# Shaping a helical minibinder against tRNA-specific adenosine deaminase

The target is a bacterial tRNA-specific adenosine deaminase, with this sequence: MDPSDYPHFMELALREAQLAFEENEVPVGAVVVFENKVIGRGHNRTIALADATAHAEIIALSAAYGHFSDWRLEDCYLFSTLEPCVMCSGAAVLSRIRTIVYGASDPKFGGCGSIFTIPSETKLNHRCEIVRGVCEEEVAALMKLFFQQVRQNKSKVN

The binder is an 86-residue miniprotein that starts as: LLEEVKKMTKEERAKLRAKVEKLWEKSEEVYDEASDLREKMKAGDKEAEEKFKKLAAENPPYAKDLLGGSVVFRELFKMLLALALA

Folding the sequences together gives this model.
């Protein structure tokens, strides 16, 4: 994939993140891309599904497996608005994702450079390329608005 | 923008959301077609070159985005976010 196409696919992931925002979920969105076509989409649904693993990346990867009828997503790109956590970084490696592209870093849970760099671990049987900072300002703004809204709602409960 | 959306009735906001979502879907369709034509153009397909020019001419709001911009996306994203906050 030409890197000049990265903003477009991150914008599609941001649309998914906005859907999560509207559902009062942490606004993370993801898309899986093969040959410049989206083959899986997802957004954070941990509250809606009562499932701690219902992250945007997991939902997008799961949808993508159906496209190939295979768990191996070779030559696929994972776009996630927020840096994938430890779990999702490991899922991307297990899926044989070629490249992980993300918008904003996650200093608390990030598995792609912040806390760990799981996709670069040489002891694993696959490594993903990591590209960071695509649409970073838009991603960071959406996350900031979400947590400001959460704080305001807690104040109103008083 | 947010203040303008807050002044709308519930029905007016629903109508605006439907319009913005339709424009978003059109944006994805135009991009997908442009992407397919660009691959064919790289292979030297002259018919694809003419189709690409026609696609850009028929979709003036999206023409700049076909050249690597994100102007339409940013406007639509702002509108959808304002609708969600209102």
């Amino acid at each position: 994939m030409d890197p000049s196409d990265y903003p477009h696919f991150m914008e599609l992931a941001l649309r998914e993140a906005q859907l999560a925002f509207e559902e009062n979920e942490v606004p993370v969105g993801a898309v899986v891309v093969f040959e410049n076509k989206v083959i899986g989409r997802g957004h954070n649904r941990t509250i809606a599904l009562a499932d701690a693993t219902a992250h945007a990346e997991i939902i997008a990867l799961s949808a993508a497996y159906g496209h190939f009828s295979d768990w191996r997503l070779e030559d696929c790109y994972l776009f996630s608005t927020l840096e994938p956590c430890v779990m999702c970084s490991g899922a991307a490696v297990l899926s044989r994702i070629r490249t992980i592209v993300y918008g904003a870093s996650d200093p608390k849970f990030g598995g792609c450079g912040s806390i760990f760099t799981i996709p670069s671990e040489t002891k694993l049987n696959h490594r993903c390329e990591i590209v960071r900072g695509v649409c970073e300002e838009e991603v960071a703004a959406l996350m900031k608005l979400f947590f400001q809204q959460v704080r305001q709602n807690k104040s109103k409960v008083n | 923008l947010l203040e303008e959306v807050k002044k709308m009735t519930k029905e007016e906001r629903a109508k605006l959301r439907a319009k913005v979502e339709k424009l978003w879907e059109k944006s994805e369709e135009v991009y997908d077609e442009a992407s397919d034509l660009r691959e064919k153009m790289k292979a030297g397909d002259k018919e694809a070159e003419e189709k690409f020019k026609k696609l850009a001419a028929e979709n003036p709001p999206y023409a700049k985005d076909l050249l690597g911009g994100s102007v339409v996306f940013r406007e639509l994203f702002k509108m959808l976010l304002a609708l969600a906050l209102a």

The site centers on a target helix running roughly from Ser4 to Glu22, which mixes charged and polar side chains with exposed leucines and Phe21. Beside it lie a strand carrying Lys37 and Arg41 and another helix carrying Glu138, Leu142 and Leu145. The binder meets this surface with its helices 2 and 5.

All structures and binding effects here are computed rather than measured, and may be mistaken. Each mutant is compared with the baseline, the best design up to that point.

## The contact faces of helices 2 and 5

Is a mutant with Glu28 to Met, Ser35 to Asn, Leu80 to Tyr and Leu85 to Phe predicted to bind more strongly? No, it appears to bind far more weakly, and the baseline stays. In the baseline, Glu28 forms a salt bridge with target Arg41, and Ser35 hydrogen-bonds to target Asn36. Leu80 rests against the target's Arg15 and Gln18, and Leu85 against its Phe21. Methionine cannot keep the salt bridge, and the new rings may crowd helix 5, but the mutant has no reliable placement in which to check this.

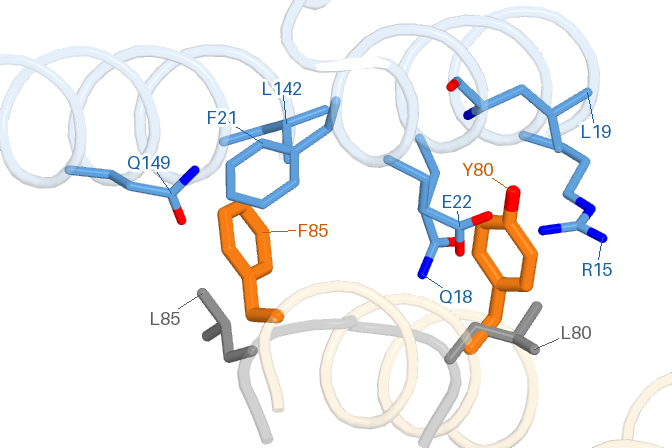
Leu85 to Phe and Leu80 to Tyr, overlaid on the baseline pose near target Arg15, Gln18 and Phe21, with old side chains gray, new ones orange and target residues blue. Dashes in these pictures mark polar contacts in a single prediction; some don't hold up in repeat predictions, and the text doesn't count them.

Does Arg74 to Gln, together with Leu81 to Tyr, weaken or strengthen predicted binding? It weakens it, so neither is kept. On helix 5, Arg74 pairs with target Glu138 and Leu81 touches target Leu145. Lost charge or added bulk could be responsible, though the mutant's position on the target is too uncertain to tell.

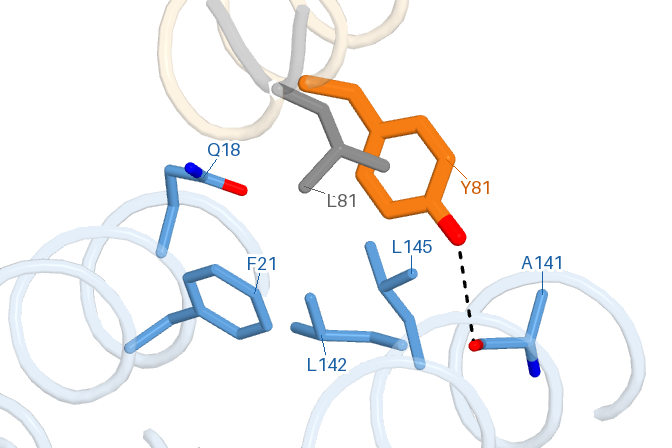
Leu81 to Tyr, with target Gln18, Phe21, Leu142 and Leu145.

Would Tyr31 to Thr with Ser70 to Asn make a stronger or a weaker candidate? A much weaker one, the prediction suggests, and it is dropped. Tyr31 extends from helix 2 to lie against target His8 and hydrogen-bond to target Asp5, while Ser70 bonds to target Glu11. No dependable complex emerges, but threonine is probably too short to do the tyrosine's work.

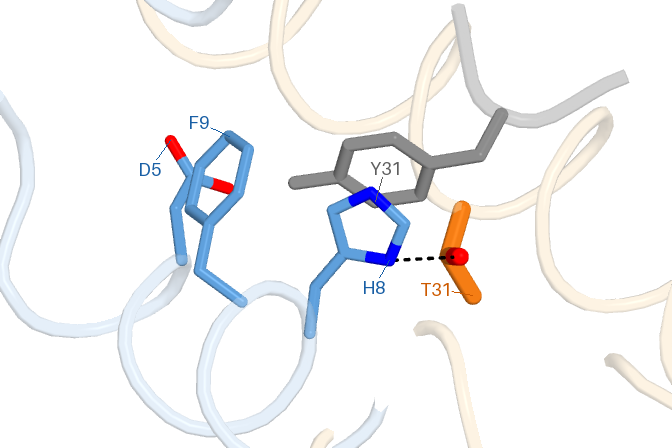
Tyr31 to Thr, with target Asp5, His8 and Phe9.

How do Glu21 to Ala, Asp32 to Met, Ser35 to Glu and Phe73 to Tyr rate for predicted affinity: positive, negative or null? Strongly negative, most likely, so the baseline stands. Alanine cannot reproduce the salt bridge from binder Glu21 to target Arg15. The other substitutions disturb a graze of target Lys37 by Asp32, the Ser35 hydrogen bond, and the seat of Phe73 on target Glu11 and Leu14. With the docking unresolved, none can be singled out.

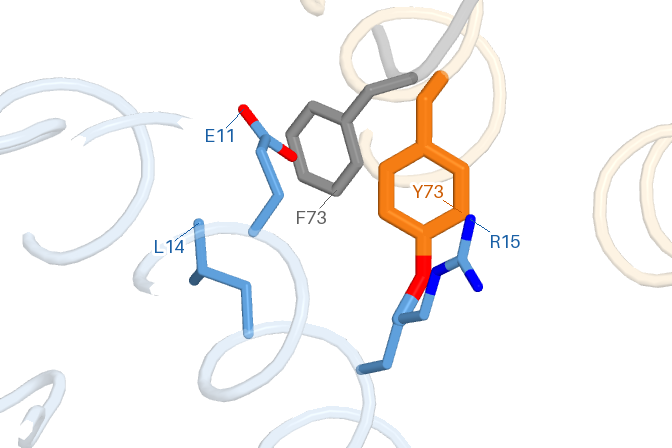
Phe73 to Tyr, with target Glu11, Leu14 and Arg15.

Do Arg17 to Gln and Glu28 to Asp make a better or a worse binder? A far worse one, as modelled, and both are discarded. Arg17 pairs with target Glu22, although it sits near the like charge of target Arg15. Glu28 leans on target Leu12 while reaching target Arg41. Glutamine gives up a charge, and aspartate keeps one on a shorter arm, so both salt bridges may suffer, but no trustworthy pose confirms it.

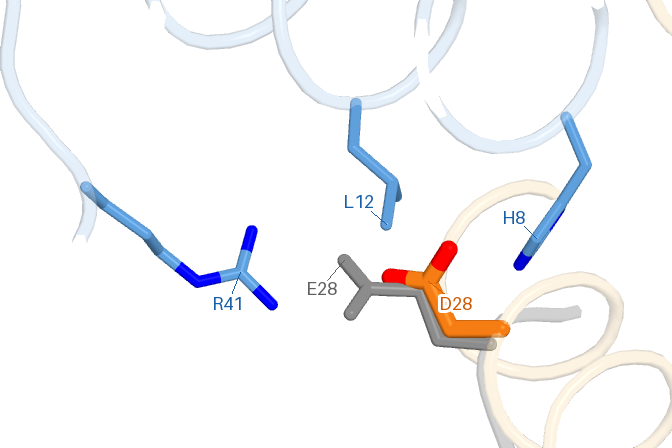
Glu28 to Asp, with target His8, Leu12 and Arg41.

Is a mutant carrying Arg17 to Asn, Glu28 to Trp, Asp32 to Gln and Ala84 to Asn expected to bind more strongly? No, it appears far weaker and is set aside. It finds no convincing position on the target. The charges facing target Glu22, Arg41 and Lys37 all disappear, and a larger polar group replaces the alanine against target Phe21. Neutralizing so much of helix 2 is a plausible cause.

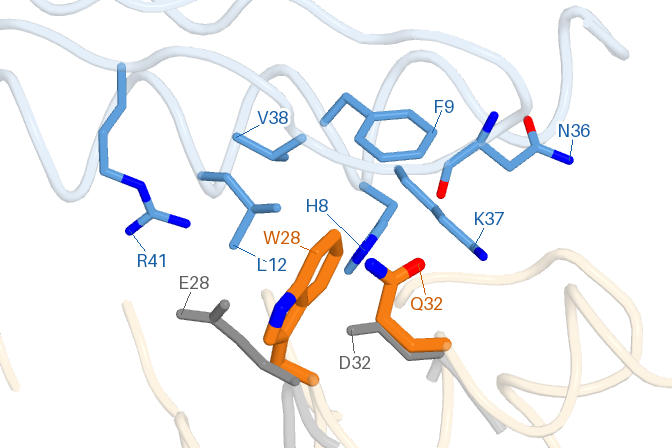
Glu28 to Trp and Asp32 to Gln, with target His8, Leu12, Lys37 and Arg41.

## Helix 5 along target His8, Glu11 and Gln18

Does Phe73 to Lys, paired with Ala84 to Ser, weaken or strengthen binding in the model? It strengthens it, and this mutant becomes the baseline. Where the ring lay on target Glu11 and Leu14, the lysine stretches along the target's His8, Glu11 and Leu12 and hydrogen-bonds to His8. Lysine offers a greasy stem and a polar tip, which may suit this mixed surface.

Ser84 touches target Glu22 instead of Phe21. Binder Trp24 gains contact with target Glu11 and Leu12, and Tyr31 with target Phe9, while Ser70 loses its hydrogen bond and Leu80 its packing on target Gln18. The two substitutions share the credit.

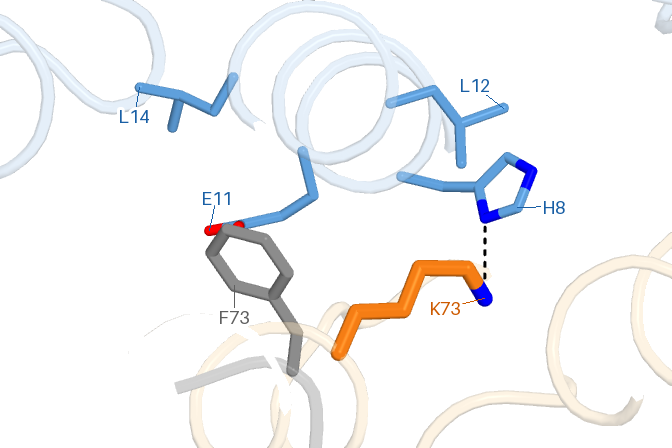
Phe73 to Lys, with target His8, Glu11, Leu12 and Leu14.

Would Lys73 to Arg with Leu80 to Lys give a stronger or a weaker candidate? Far weaker, by prediction, so the baseline holds. Arginine's broad head may not fit where Lys73 meets target His8, and Lys80 would put a positive charge where leucine rests on target Arg15. Both explanations are guesses, since the complex is not modelled with confidence.

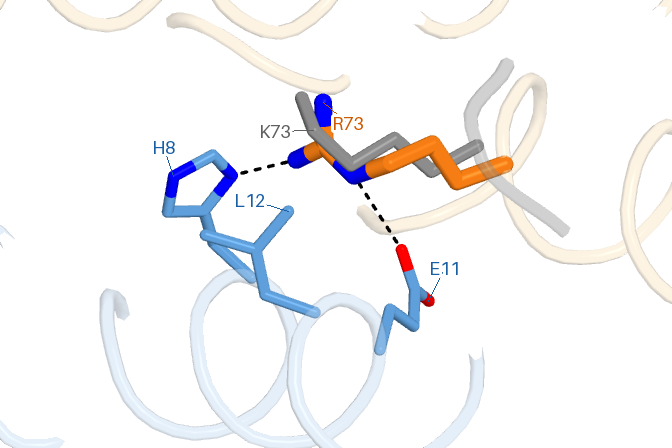
Lys73 to Arg, with target His8, Glu11 and Leu12.

Are Arg17 to Lys, Asp32 to Asn, Arg74 to Met and Leu80 to Gln positive, negative or null for computed affinity? Null, most likely, and they are not adopted. Lys17 keeps the salt bridge to target Glu22 without the close approach to target Arg15. Asn32 and Met74 still touch target Lys37 and Glu138, respectively, but lose their salt bridges to them. Gln80 settles against target Gln18, giving up a backbone hydrogen bond and leucine's contact with target Arg15. Elsewhere, Tyr31 gains a hydrogen bond to target Asn36 and Ser70 regains its own to target Glu11, so gains and losses may cancel.

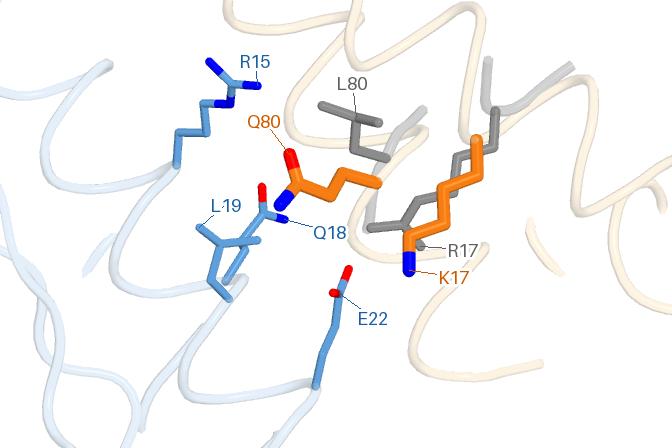
Leu80 to Gln and Arg17 to Lys, with target Arg15, Gln18, Leu19 and Glu22.

Do Phe77 to Arg and Leu85 to Ile turn this into a better or a worse binder? A better one, according to the prediction, and both are carried forward. Arg77 preserves the phenylalanine's packing on target Leu14 and Gln18, then adds a salt bridge to target Glu11 and hydrogen bonds to Gln18. Ile85 stays on target Phe21 but lets go of Leu145. Nearby, Arg74 gains contact with target Glu11 and Leu81 with target Gln18 and Leu142, while Leu80 loses its backbone hydrogen bond. The arginine looks the likelier contributor, though it is not tested alone.

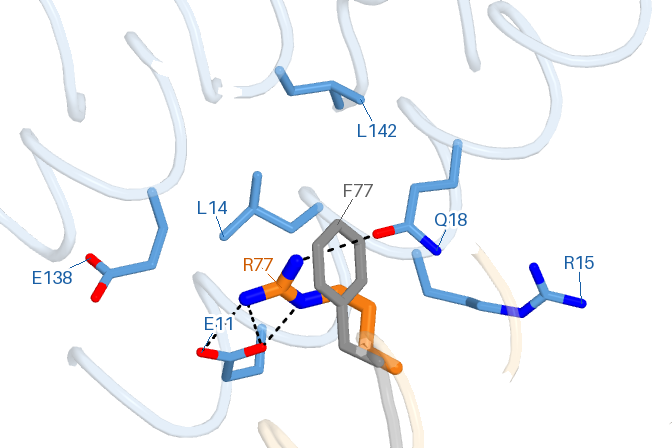
Phe77 to Arg, with target Glu11, Leu14, Gln18 and Glu138.

## The rim and center of the interface

Is a mutant with Ser27 to His and Glu75 to Gln predicted to bind more strongly? No, it appears comparable, and the baseline is unchanged. Neither original residue makes a lasting contact. His27 only brushes target His8, Gln75 stays clear of the target, and the hydrogen bond to target Asn36 passes from Ser35 to Tyr31.

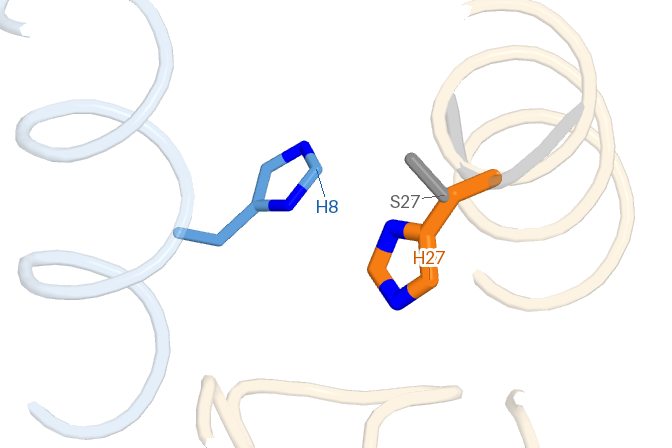
Ser27 to His, with target His8.

Does Tyr31 to Trp, combined with Arg77 to Phe, weaken or strengthen expected binding? It weakens it, and the pair is rejected. Trp31 covers the target's Asp5, His8 and Phe9 but lacks tyrosine's hydrogen bond to Asp5. Phe77 still lies on target Leu14 and Gln18, without arginine's salt bridge or hydrogen bonds, although Leu80 recovers its backbone bond. Both positions keep their packing and shed polar contacts, which suggests that packing alone serves this site less well.

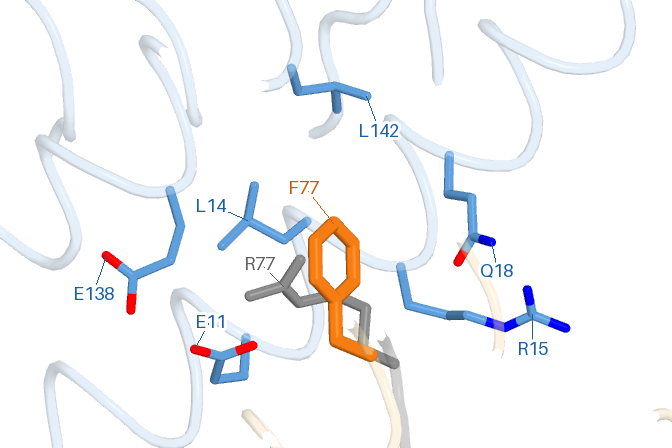
Arg77 to Phe, with target Glu11, Leu14 and Gln18.

Would Ser27 to His, Val30 to Leu, Leu67 to Ser and Lys78 to Glu yield a stronger or a weaker candidate? Stronger, the model suggests, making this the new baseline. The contacts do not explain why. His27 again just skims target His8, while Leu30 in helix 2, Ser67 in a loop and Glu78 in helix 5 make no persistent contact, like the residues they replace. Tyr31 merely shifts some packing from target Phe9 to Asp5. An effect on the binder's own fold or charge is possible.

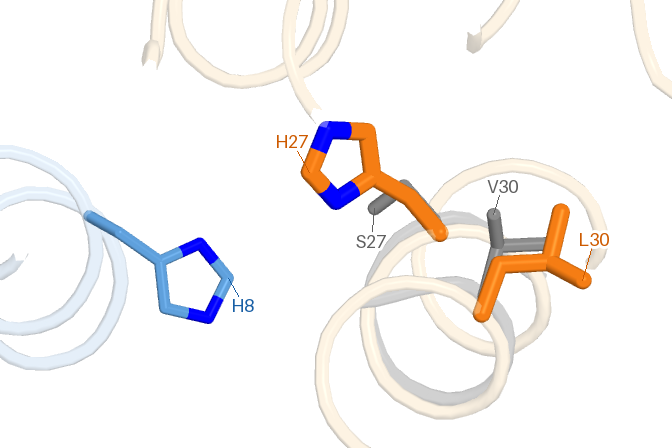
Ser27 to His and Val30 to Leu, with target His8.

How should Glu28 to Met with Arg77 to Ile be rated for predicted affinity? Heavily negative, most likely, so neither is kept. The mutant cannot be placed reliably, and hydrophobic side chains can supply neither the salt bridge from Glu28 to target Arg41 nor that from Arg77 to target Glu11. Every mutant that alters Glu28 fares much worse, though each carries other substitutions too.

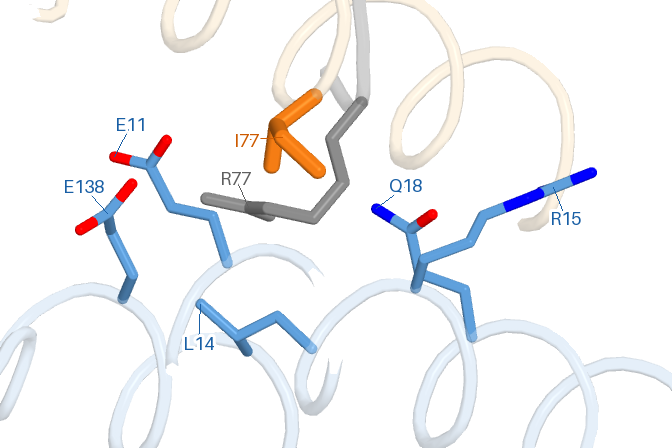
Arg77 to Ile, with target Glu11, Leu14 and Gln18.

Do Glu21 to Ala, Arg77 to Glu, Ser84 to His and Ile85 to Val make a better or a worse binder? A much worse one, as computed, and the baseline remains. The binding arrangement is uncertain, but Glu77 would face the like charge of target Glu11, and Ala21 cannot pair with target Arg15. Added bulk beside target Glu22 and a shorter side chain on target Phe21 may also count.

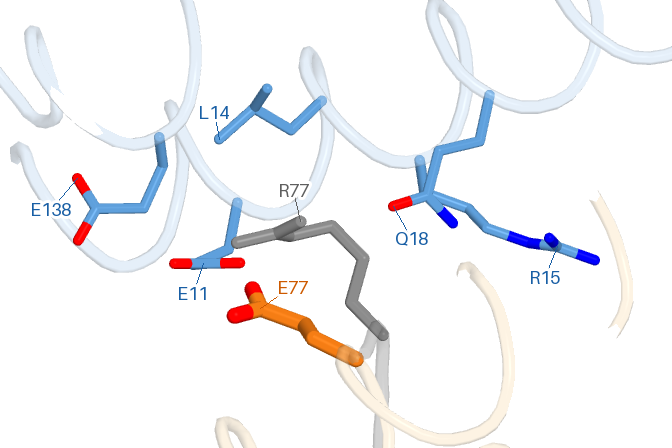
Arg77 to Glu, overlaid on the baseline pose near target Glu11, Leu14, Gln18 and Glu138.

Is a mutant with Tyr31 to Arg and Leu81 to Met predicted to bind more strongly? No, it appears to bind more weakly and is not retained. Arg31 trades tyrosine's hydrogen bond and packing with target Asp5 for a salt bridge, and still touches target His8. Met81 adds target Phe21 to leucine's contacts with Gln18 and Leu142. However, Trp24 loses its packing on target Glu11 and Arg74 on target Glu138, so the local gains may come at the expense of the wider fit.

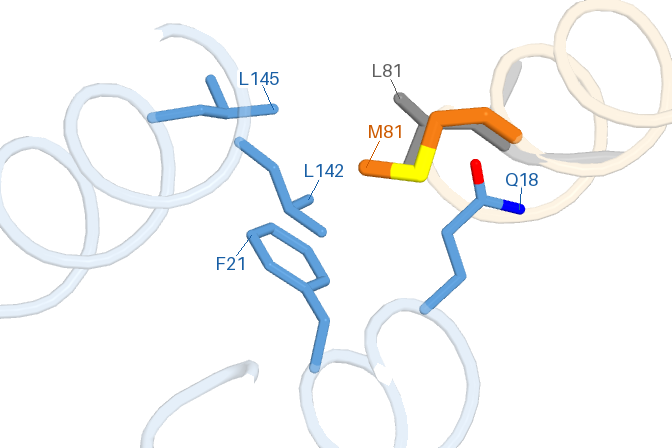
Leu81 to Met, with target Gln18, Phe21, Leu142 and Leu145.

## The whole interface

The best design carries Ser27 to His, Val30 to Leu, Leu67 to Ser, Phe73 to Lys, Phe77 to Arg, Lys78 to Glu, Ala84 to Ser and Leu85 to Ile. It is predicted to bind far better than the start, with a confidently modelled interface.

Its sequence is: LLEEVKKMTKEERAKLRAKVEKLWEKHEELYDEASDLREKMKAGDKEAEEKFKKLAAENPPYAKDLSGGSVVKRELREMLLALSIA

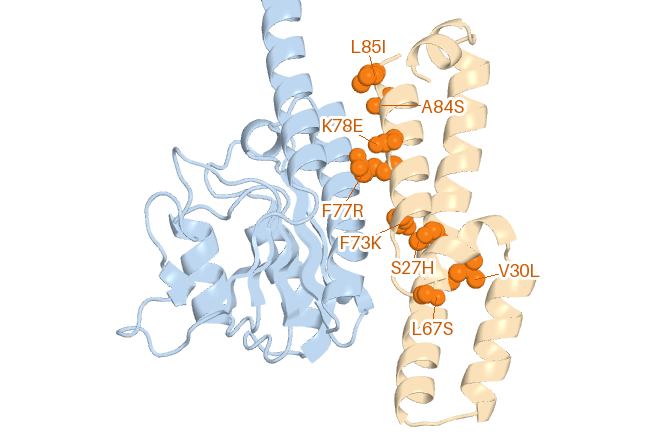
The whole final complex, with the target pale blue, the binder pale orange and side chains that differ from the start as orange spheres.

Because substitutions come in groups, the lessons for single positions are inferences. On helix 5, the predictions favor long, positive side chains that also pack: Lys73 along target His8, Glu11 and Leu12, and Arg77 across target Glu11, Leu14 and Gln18. Arg74 pairs with target Glu11 and Glu138, though a mutant with methionine there holds level. The helix ends with aliphatic Leu80, Leu81 and Ile85 against the target's Arg15, Leu142 and Phe21, respectively, and a small Ser84 beside its Glu22.

On helix 2, they favor Trp24 over target Leu12 and Arg15, and Tyr31 for both its ring and its hydrogen bond to target Asp5. Complementary charges surround these: arginine or lysine at 17 for target Glu22, Glu21 for target Arg15, Glu28 for target Arg41, and Asp36 for target Lys37. Binder Arg38 and Lys42 meet target Asp5 and Asp2.

The predictions argue against neutralizing positions 17 and 21, replacing Glu28 or Tyr31, making position 77 hydrophobic or acidic, and putting aromatic rings at 80, 81 or 85. Overall, they favor side chains that lie against the target's helix while meeting its polar groups with a matching charge or hydrogen bond.